The target is an Rrf2 family transcriptional regulator from Cytophagales. The site is a mostly helical surface, bordered by loops, where hydrophobic side chains lie among polar and charged ones.

Target sequence: MISKTCGYAIRAIVLLNEHPGEKLGVVQIAEQLGIPQHFLSKVLKDLAKHQLISSVKGPHGGYFSNQTTPNASLIDIIHVIDGLGVLNKCFLGKDRCSQTNPCPLHNEFEKSRQYLFEVFRNRTISQLNLSDAHNLI

The binder is a nanobody (VHH) with this starting sequence: QLQLVESGGGLVQAGGSMRLSCAASGTILYYIIGWHRQAPGKQRELVAKILGRIIEYDDSVKGRFTISRDNTKNTVYLQMNSLKVEDTAVYYCAADDVLREDVTYWGQGTQVTVSS

Co-folded model of the target and the binder:
Amino acid sequence: MISKTCGYAIRAIVLLNEHPGEKLGVVQIAEQLGIPQHFLSKVLKDLAKHQLISSVKGPHGGYFSNQTTPNASLIDIIHVIDGLGVLNKCFLGKDRCSQTNPCPLHNEFEKSRQYLFEVFRNRTISQLNLSDAHNLI
Amino acid sequence: QLQLVESGGGLVQAGGSMRLSCAASGTILYYIIGWHRQAPGKQRELVAKILGRIIEYDDSVKGRFTISRDNTKNTVYLQMNSLKVEDTAVYYCAADDVLREDVTYWGQGTQVTVSS
């Protein structure tokens, strides 16, 4: 459901939120999290574009938490990285289910998808630590 | 089944400001709410959309328009500043269901006319 890339994004933003006032580069974040650097470059740019974190260019630059970061929800990050279509994916393995072409179980799982959306909407970055974020995926 | 009602349109001079409102008949928590516009003879185009903290703007309005929402009133606003004649269009509120693909509700539209 949630992509590996989105899991890395959540871990990165949690890391930045745990180090307020610190600017970290892509290499530093990758090393601290033990994850591939090639997933992080676009992830961090997208998070900064949507102001979930901040960035500064230059030799003393990097990525860092901002006033929004601790209050960002998991659904905000999923939206930016994976898009919200992951929340209506077909249980039976169809690429997409819709009201016009539902699989047999699509409508039966509507309440489950709504519950999952509420879980992600109600969980903020400040409510997570690196151990919790590592276990999300 | 979500009903959307736009308000706040009208006539305004270029350089002026206007605020549109979109009132929904129920909770907007599960919807990406957007403003679209359609000028005469043109295709309807996205202007801005919002879900939670994620906001996107068309480049032609970035810096001039601000979308916001009030979840307790189930209402979404479009503050339009520094209006140009090119902003003249019918503005529509739309709600895209996050949980059901291809489910979109539309309002009736409100006319915005920017005079030179």

Every structure and binding effect described here is computed rather than measured. Numbering runs sequentially along each chain and follows no antibody scheme.

At the start, the binder's CDR2 loop lies against the target around Asp76, His79 and Val80. CDR1 reaches Leu84 and the helix bearing Gln114, Phe117, Glu118 and Arg121, while CDR3 shares that surface and extends to Arg96 and Gln99. Each round mutates the incumbent, the best design so far, and is judged against it.

Round 1 puts asparagine in place of Gly52, a CDR2 residue that only grazes target Asp76. Predicted binding is much stronger, and the variant becomes the incumbent. Asn52 hydrogen-bonds to target Ser73 and Asp76 and rests against Ile75 and Asp76. The amide probably fills space that glycine leaves empty while pairing with polar neighbours, outweighing the loss of hydrogen bonds elsewhere to target Gln114 and Asn88.

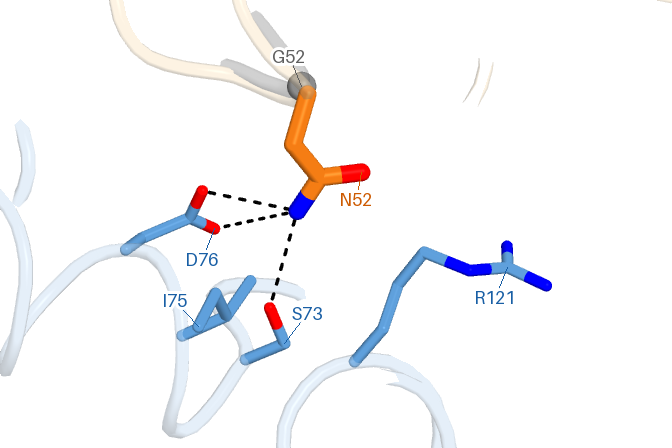
Asparagine (new, orange) in place of Gly52 (old, gray), with target Ser73, Ile75, Asp76 and Arg121 in blue. These views use one predicted model apiece and draw its polar contacts as dashes; the text goes by what most predictions agree on, which may be fewer bonds.

Round 2 tries tyrosine in place of Arg53, glutamine in place of Ile54 and glutamine in place of Val103. Arg53 contacts target Asn71 and Asp76; Ile54 nestles among target His50, Leu52, Asp76, His79 and Val80; Val103, in CDR3, has no lasting partner. The variant ranks far lower. It cannot be placed reliably on the target, so the cause is uncertain, though a polar amide may suit Ile54's niche poorly.

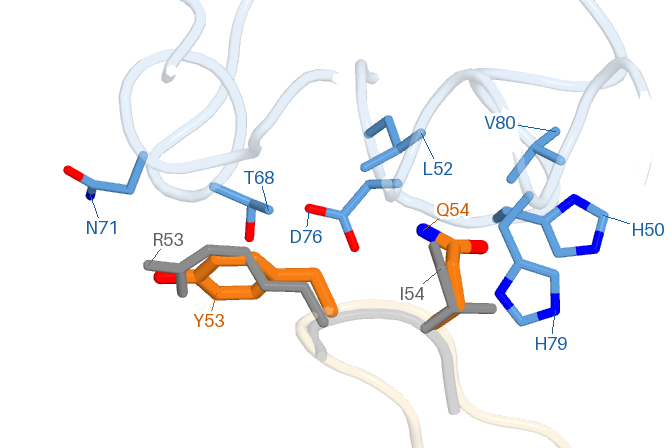
Glutamine in place of Ile54 and tyrosine in place of Arg53, near target Asn71, Asp76, His79 and Val80.

Round 3 changes only that niche, with leucine in place of Ile54. Computed binding goes down. Leucine keeps the other neighbours but loses target His50. Since the two side chains are isomers, the likely issue is shape: branching next to the backbone seems to fit better here.

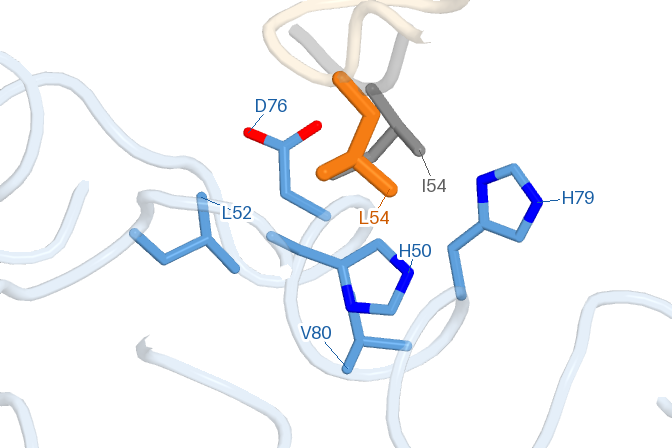
Leucine in place of Ile54, among target His50, Leu52, Asp76, His79 and Val80.

Round 4 combines serine in place of Tyr30, arginine in place of Ile54 and alanine in place of Val98. Tyr30, in CDR1, lies along target Gln114 and Phe117 and hydrogen-bonds to Glu118; Val98, in CDR3, touches Leu84 and Phe117. The set is expected to reduce affinity sharply. No dependable binding mode emerges, plausibly because packing is disturbed in all three loops.

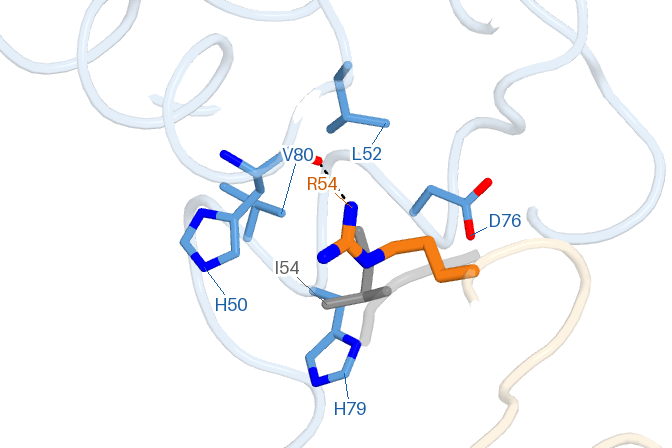
Arginine in place of Ile54, with target His50, Leu52, Asp76, His79 and Val80.

Round 5 stays within CDR2, beside target Asp76, with threonine in place of Arg53 and arginine in place of Ile54. Predicted binding is far weaker. The modelled complex is too uncertain to read, but a long, charged side chain may be hard to accommodate near target Leu52 and Val80.

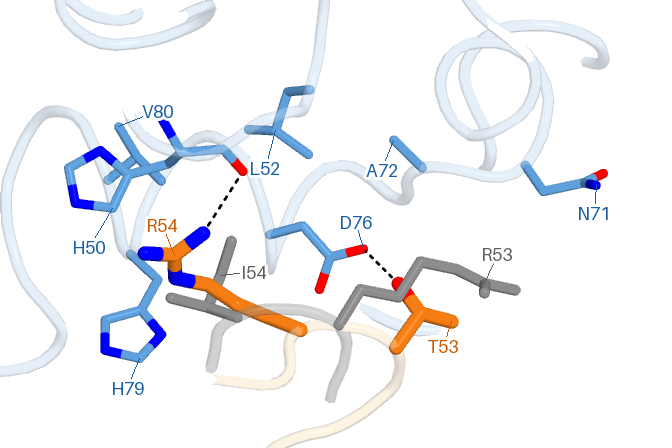
Arginine in place of Ile54 and threonine in place of Arg53, with target Leu52, Asn71, Asp76 and Val80.

Round 6 alters three residues that touch target Asp76: serine in place of Asn52, threonine in place of Arg53 and valine in place of Ile54. Computed binding drops steeply. All three still contact Asp76, but they no longer reach target His50, Leu52, Asn71, Ser73 or Ile75. The smaller side chains apparently cover too little of the surrounding surface.

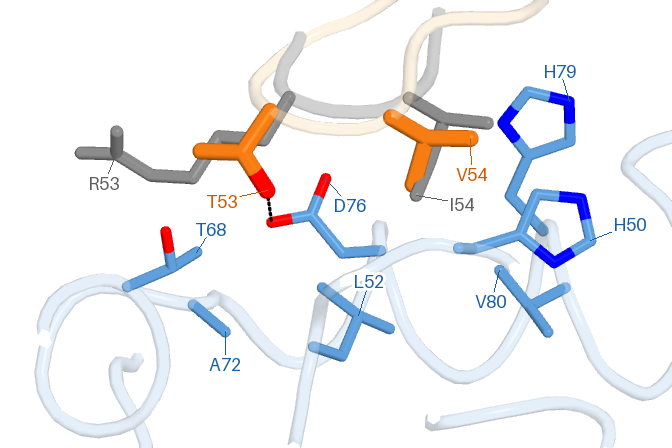
Valine in place of Ile54 and threonine in place of Arg53, with target His50, Leu52, Asp76 and Val80.

Round 7 introduces aspartate in place of Leu29, a CDR1 residue resting on target Arg121, and histidine in place of Arg53, which hydrogen-bonds to the backbone of target Asn71. The pair is expected to enhance affinity, and both mutations are carried forward. Asp29 forms a salt bridge with Arg121, although it sits near the like charge of target Glu118. His53 gives up Asn71 but keeps the backbone hydrogen bond to target Asp76 and adds one from its ring. This round alone cannot divide the credit.

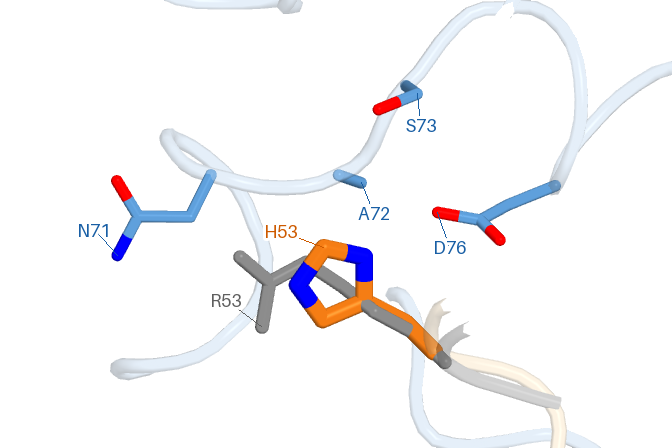
Histidine in place of Arg53, beside target Asn71, Ala72, Ser73 and Asp76.

Round 8 tests aspartate in place of Leu51, asparagine in place of Glu101 and histidine in place of Val103. Leu51, in CDR2, leans on target His79 and Leu84, while the two CDR3 residues touch Arg96 and Gln99 respectively. The variant ranks far lower, and its position on the target is unresolved. One possible cost is stripping water from a carboxylate next to Leu84.

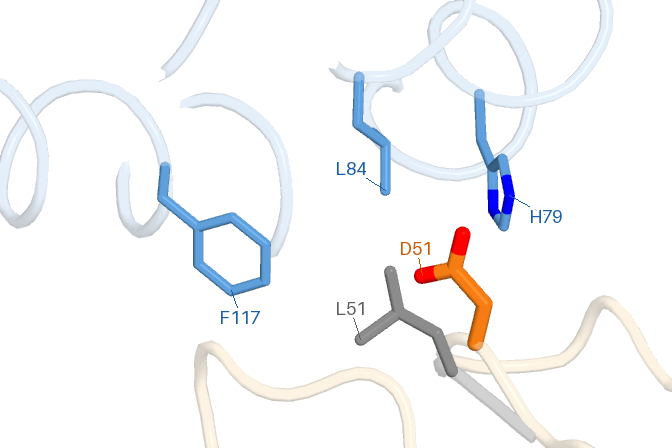
Aspartate in place of Leu51, with the variant laid onto the earlier design's pose, near target His79, Leu84 and Phe117.

Round 9 puts methionine in place of Asn52, serine in place of His53 and arginine in place of Ile54, the trio gathered around target Asp76. Predicted binding is much weaker. No trustworthy pose results; the loop has probably lost its hydrogen-bonding pattern and its hydrophobic anchor together.

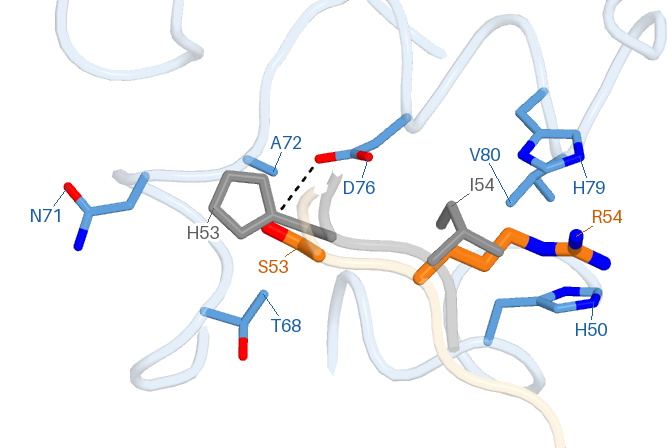
Arginine in place of Ile54 and serine in place of His53, with target His50, Asn71, Asp76 and Val80.

Round 10 brings leucine in place of Tyr30, asparagine in place of Ile32 and aspartate in place of Leu99. Tyr30 bonds to target Glu118, and Ile32, also in CDR1, touches Leu84. Leu99, in CDR3, lies against target Leu87, Arg113 and Gln114, with a backbone hydrogen bond to Arg113. Computed binding goes down markedly. The nanobody shifts: Leu30 meets target Leu87 and Phe117, Asn32 brushes His79, and Asp99 bonds to the Gly85 backbone. Making two hydrophobic contacts polar may undermine the original seating.

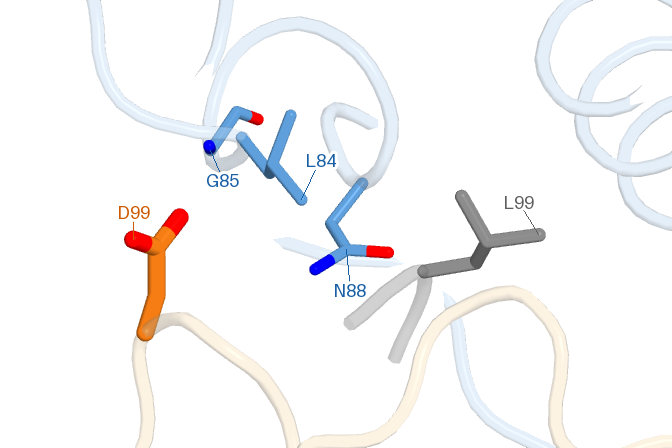
Aspartate in place of Leu99, with the old binder laid onto the new pose, near target Leu84, Gly85 and Asn88.

Round 11 has leucine in place of Asp29, the partner of target Arg121, and glycine in place of Asp102, a CDR3 residue without stable contacts. Predicted binding is about the same, and the incumbent stays. Leu29 rests on Arg121 without a salt bridge, and Gly102 gains no partner. Perhaps relief from repulsion by target Glu118 offsets the lost attraction.

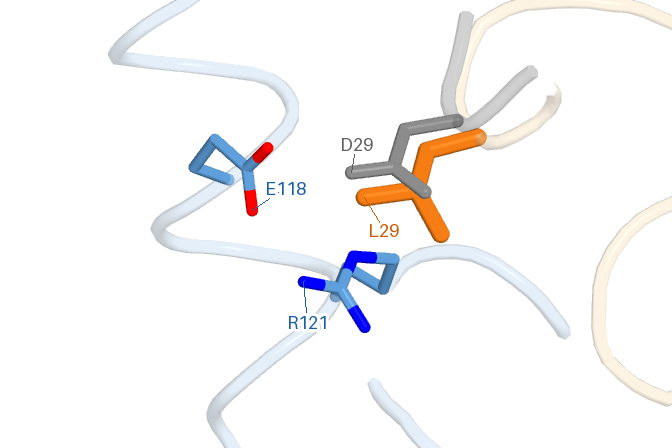
Leucine in place of Asp29, beside target Glu118 and Arg121.

Round 12 uses leucine in place of Ile32, serine in place of Leu99 and tyrosine in place of Val103, whose target partners include Leu84, Leu87 and Gln99 respectively. The variant ranks lower. Leu32 scarcely reaches Leu84, Ser99 keeps the backbone bond to target Arg113 but loses leucine's packing, and Tyr103 still touches Gln99. Binder Tyr30 also loses its bond to Glu118. Thinner hydrophobic contact is a plausible cause.

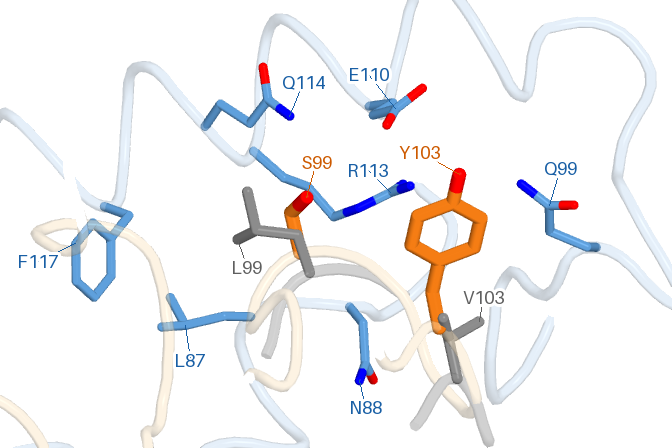
Serine in place of Leu99 and tyrosine in place of Val103, with target Leu87, Gln99, Arg113 and Gln114.

Round 13 tries phenylalanine in place of Leu51, leucine in place of Val98 and proline in place of Leu99. The first two residues share target Leu84, and the third bonds to Arg113. These mutations are expected to reduce affinity greatly. Phe51 and Leu98 keep their partners and add target Ile75 and Asn88 respectively, whereas Pro99 touches Gln114 and Phe117 but loses Leu87 and Arg113. Proline, which has no backbone NH to donate, is a suspect, though crowding by the larger side chains could also matter.

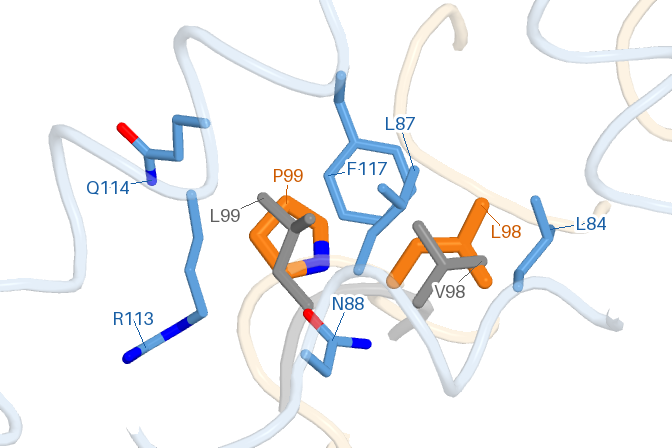
Proline in place of Leu99 and leucine in place of Val98, with target Leu84, Asn88, Arg113 and Phe117.

Round 14 makes a single mutation next to target Arg121, leucine in place of Asp29. Computed binding is essentially unchanged, so aspartate is retained. Leucine again contacts Arg121 without the salt bridge. With position 29 making so little difference, the gain in round 7 most likely comes from His53.

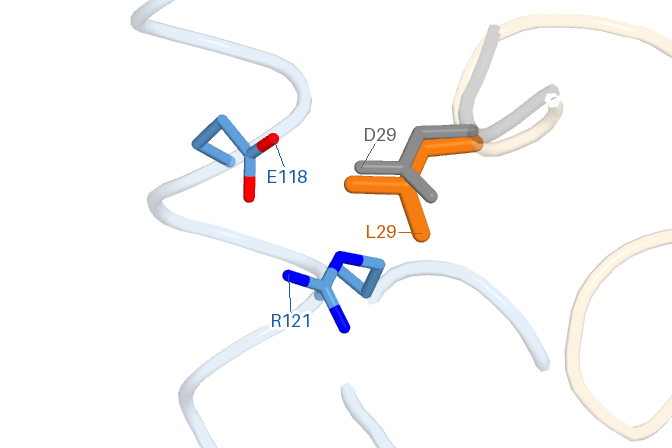
Leucine in place of Asp29, with target Glu118 and Arg121.

Round 15 places only glutamine in place of Ile54, in the niche running from target His50 to His79 and Val80. Predicted binding is far weaker. Gln54 retains target Asp76 and Val80 but loses His50, Leu52 and His79, suggesting that the niche needs a nonpolar side chain as well as a particular shape. This mutation might be enough to explain round 2.

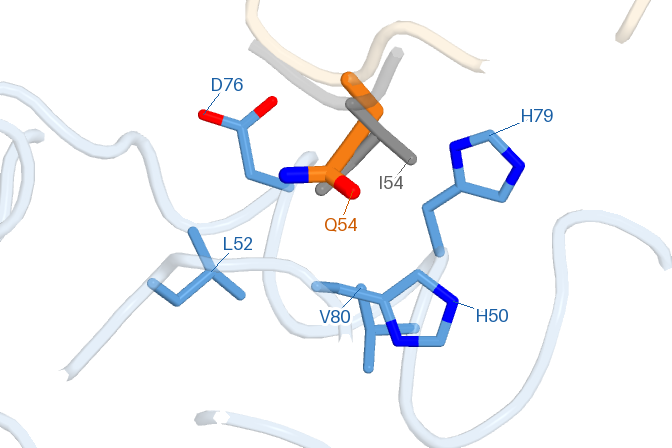
Glutamine in place of Ile54, among target His50, Leu52, Asp76, His79 and Val80.

Round 16 combines threonine in place of Ile33 in CDR1 with phenylalanine in place of Asp97 and threonine in place of Val103 in CDR3. Only Val103 has a steady target partner, Gln99. The variant ranks higher and becomes the incumbent. Phe97 lies against target Glu110, Thr103 just brushes Gln99, and Thr33 makes no lasting contact. Binder His53 also gains target Thr68 and Asn71, and binder Arg100 gains Gln99. Exchanging an acid for a ring near Glu110 may help, but no mutation here is tested alone.

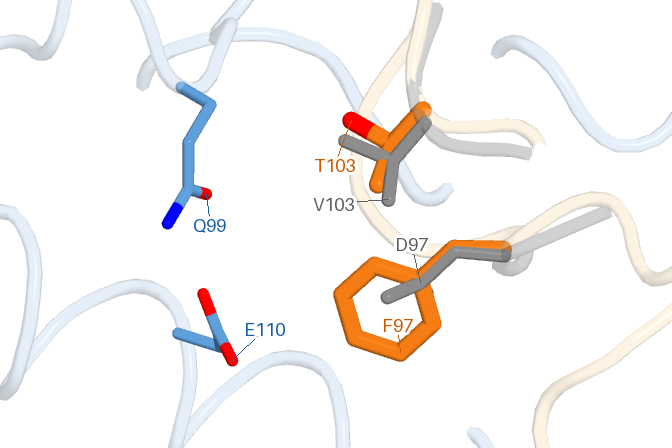
Threonine in place of Val103 and phenylalanine in place of Asp97, with target Gln99 and Glu110.

The round 16 design is the best overall, with a confidently modelled interface and far stronger predicted binding than the start. It carries Asp29, Thr33, Asn52, His53, Phe97 and Thr103.

Final sequence: QLQLVESGGGLVQAGGSMRLSCAASGTIDYYITGWHRQAPGKQRELVAKILNHIIEYDDSVKGRFTISRDNTKNTVYLQMNSLKVEDTAVYYCAADFVLREDTTYWGQGTQVTVSS

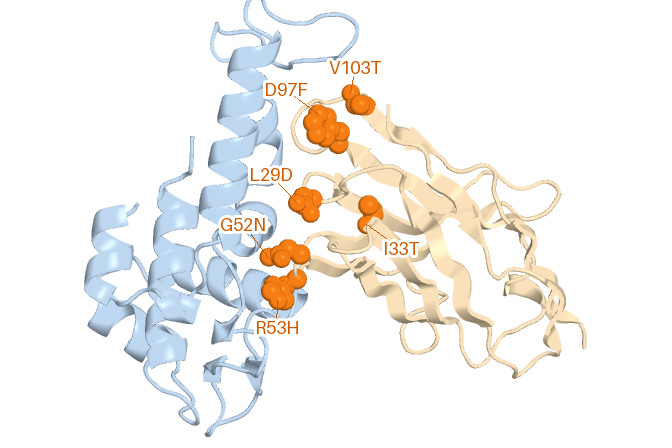
The final complex, with the target pale blue, the binder pale orange and side chains that differ from the start as orange spheres.

Against this target, the predictions favor above all a closely fitted CDR2: asparagine at 52 to hydrogen-bond with target Ser73 and Asp76, histidine at 53 to bond with Asp76, and isoleucine at 54 to fill the niche lined by target His50, Leu52, His79 and Val80. Even leucine at 54 lowers computed binding, and glutamine lowers it greatly.

On the less direct evidence of combined mutations, they also favor keeping binder Tyr30, Ile32, Leu51, Val98 and Leu99 as a largely hydrophobic cover around target Leu84, Gln114 and Phe117, with the backbone at 99 free to bond to Arg113. At the edge, the final model sets binder Phe97 against target Glu110 and forms salt bridges from binder Arg100 to Glu110 and from binder Glu101 to Arg96. Position 29 accepts either leucine or aspartate. The changes to avoid, by these predictions, are shrinking the CDR2 side chains together, putting polar or charged residues at the hydrophobic contacts and, more tentatively, placing proline at 99.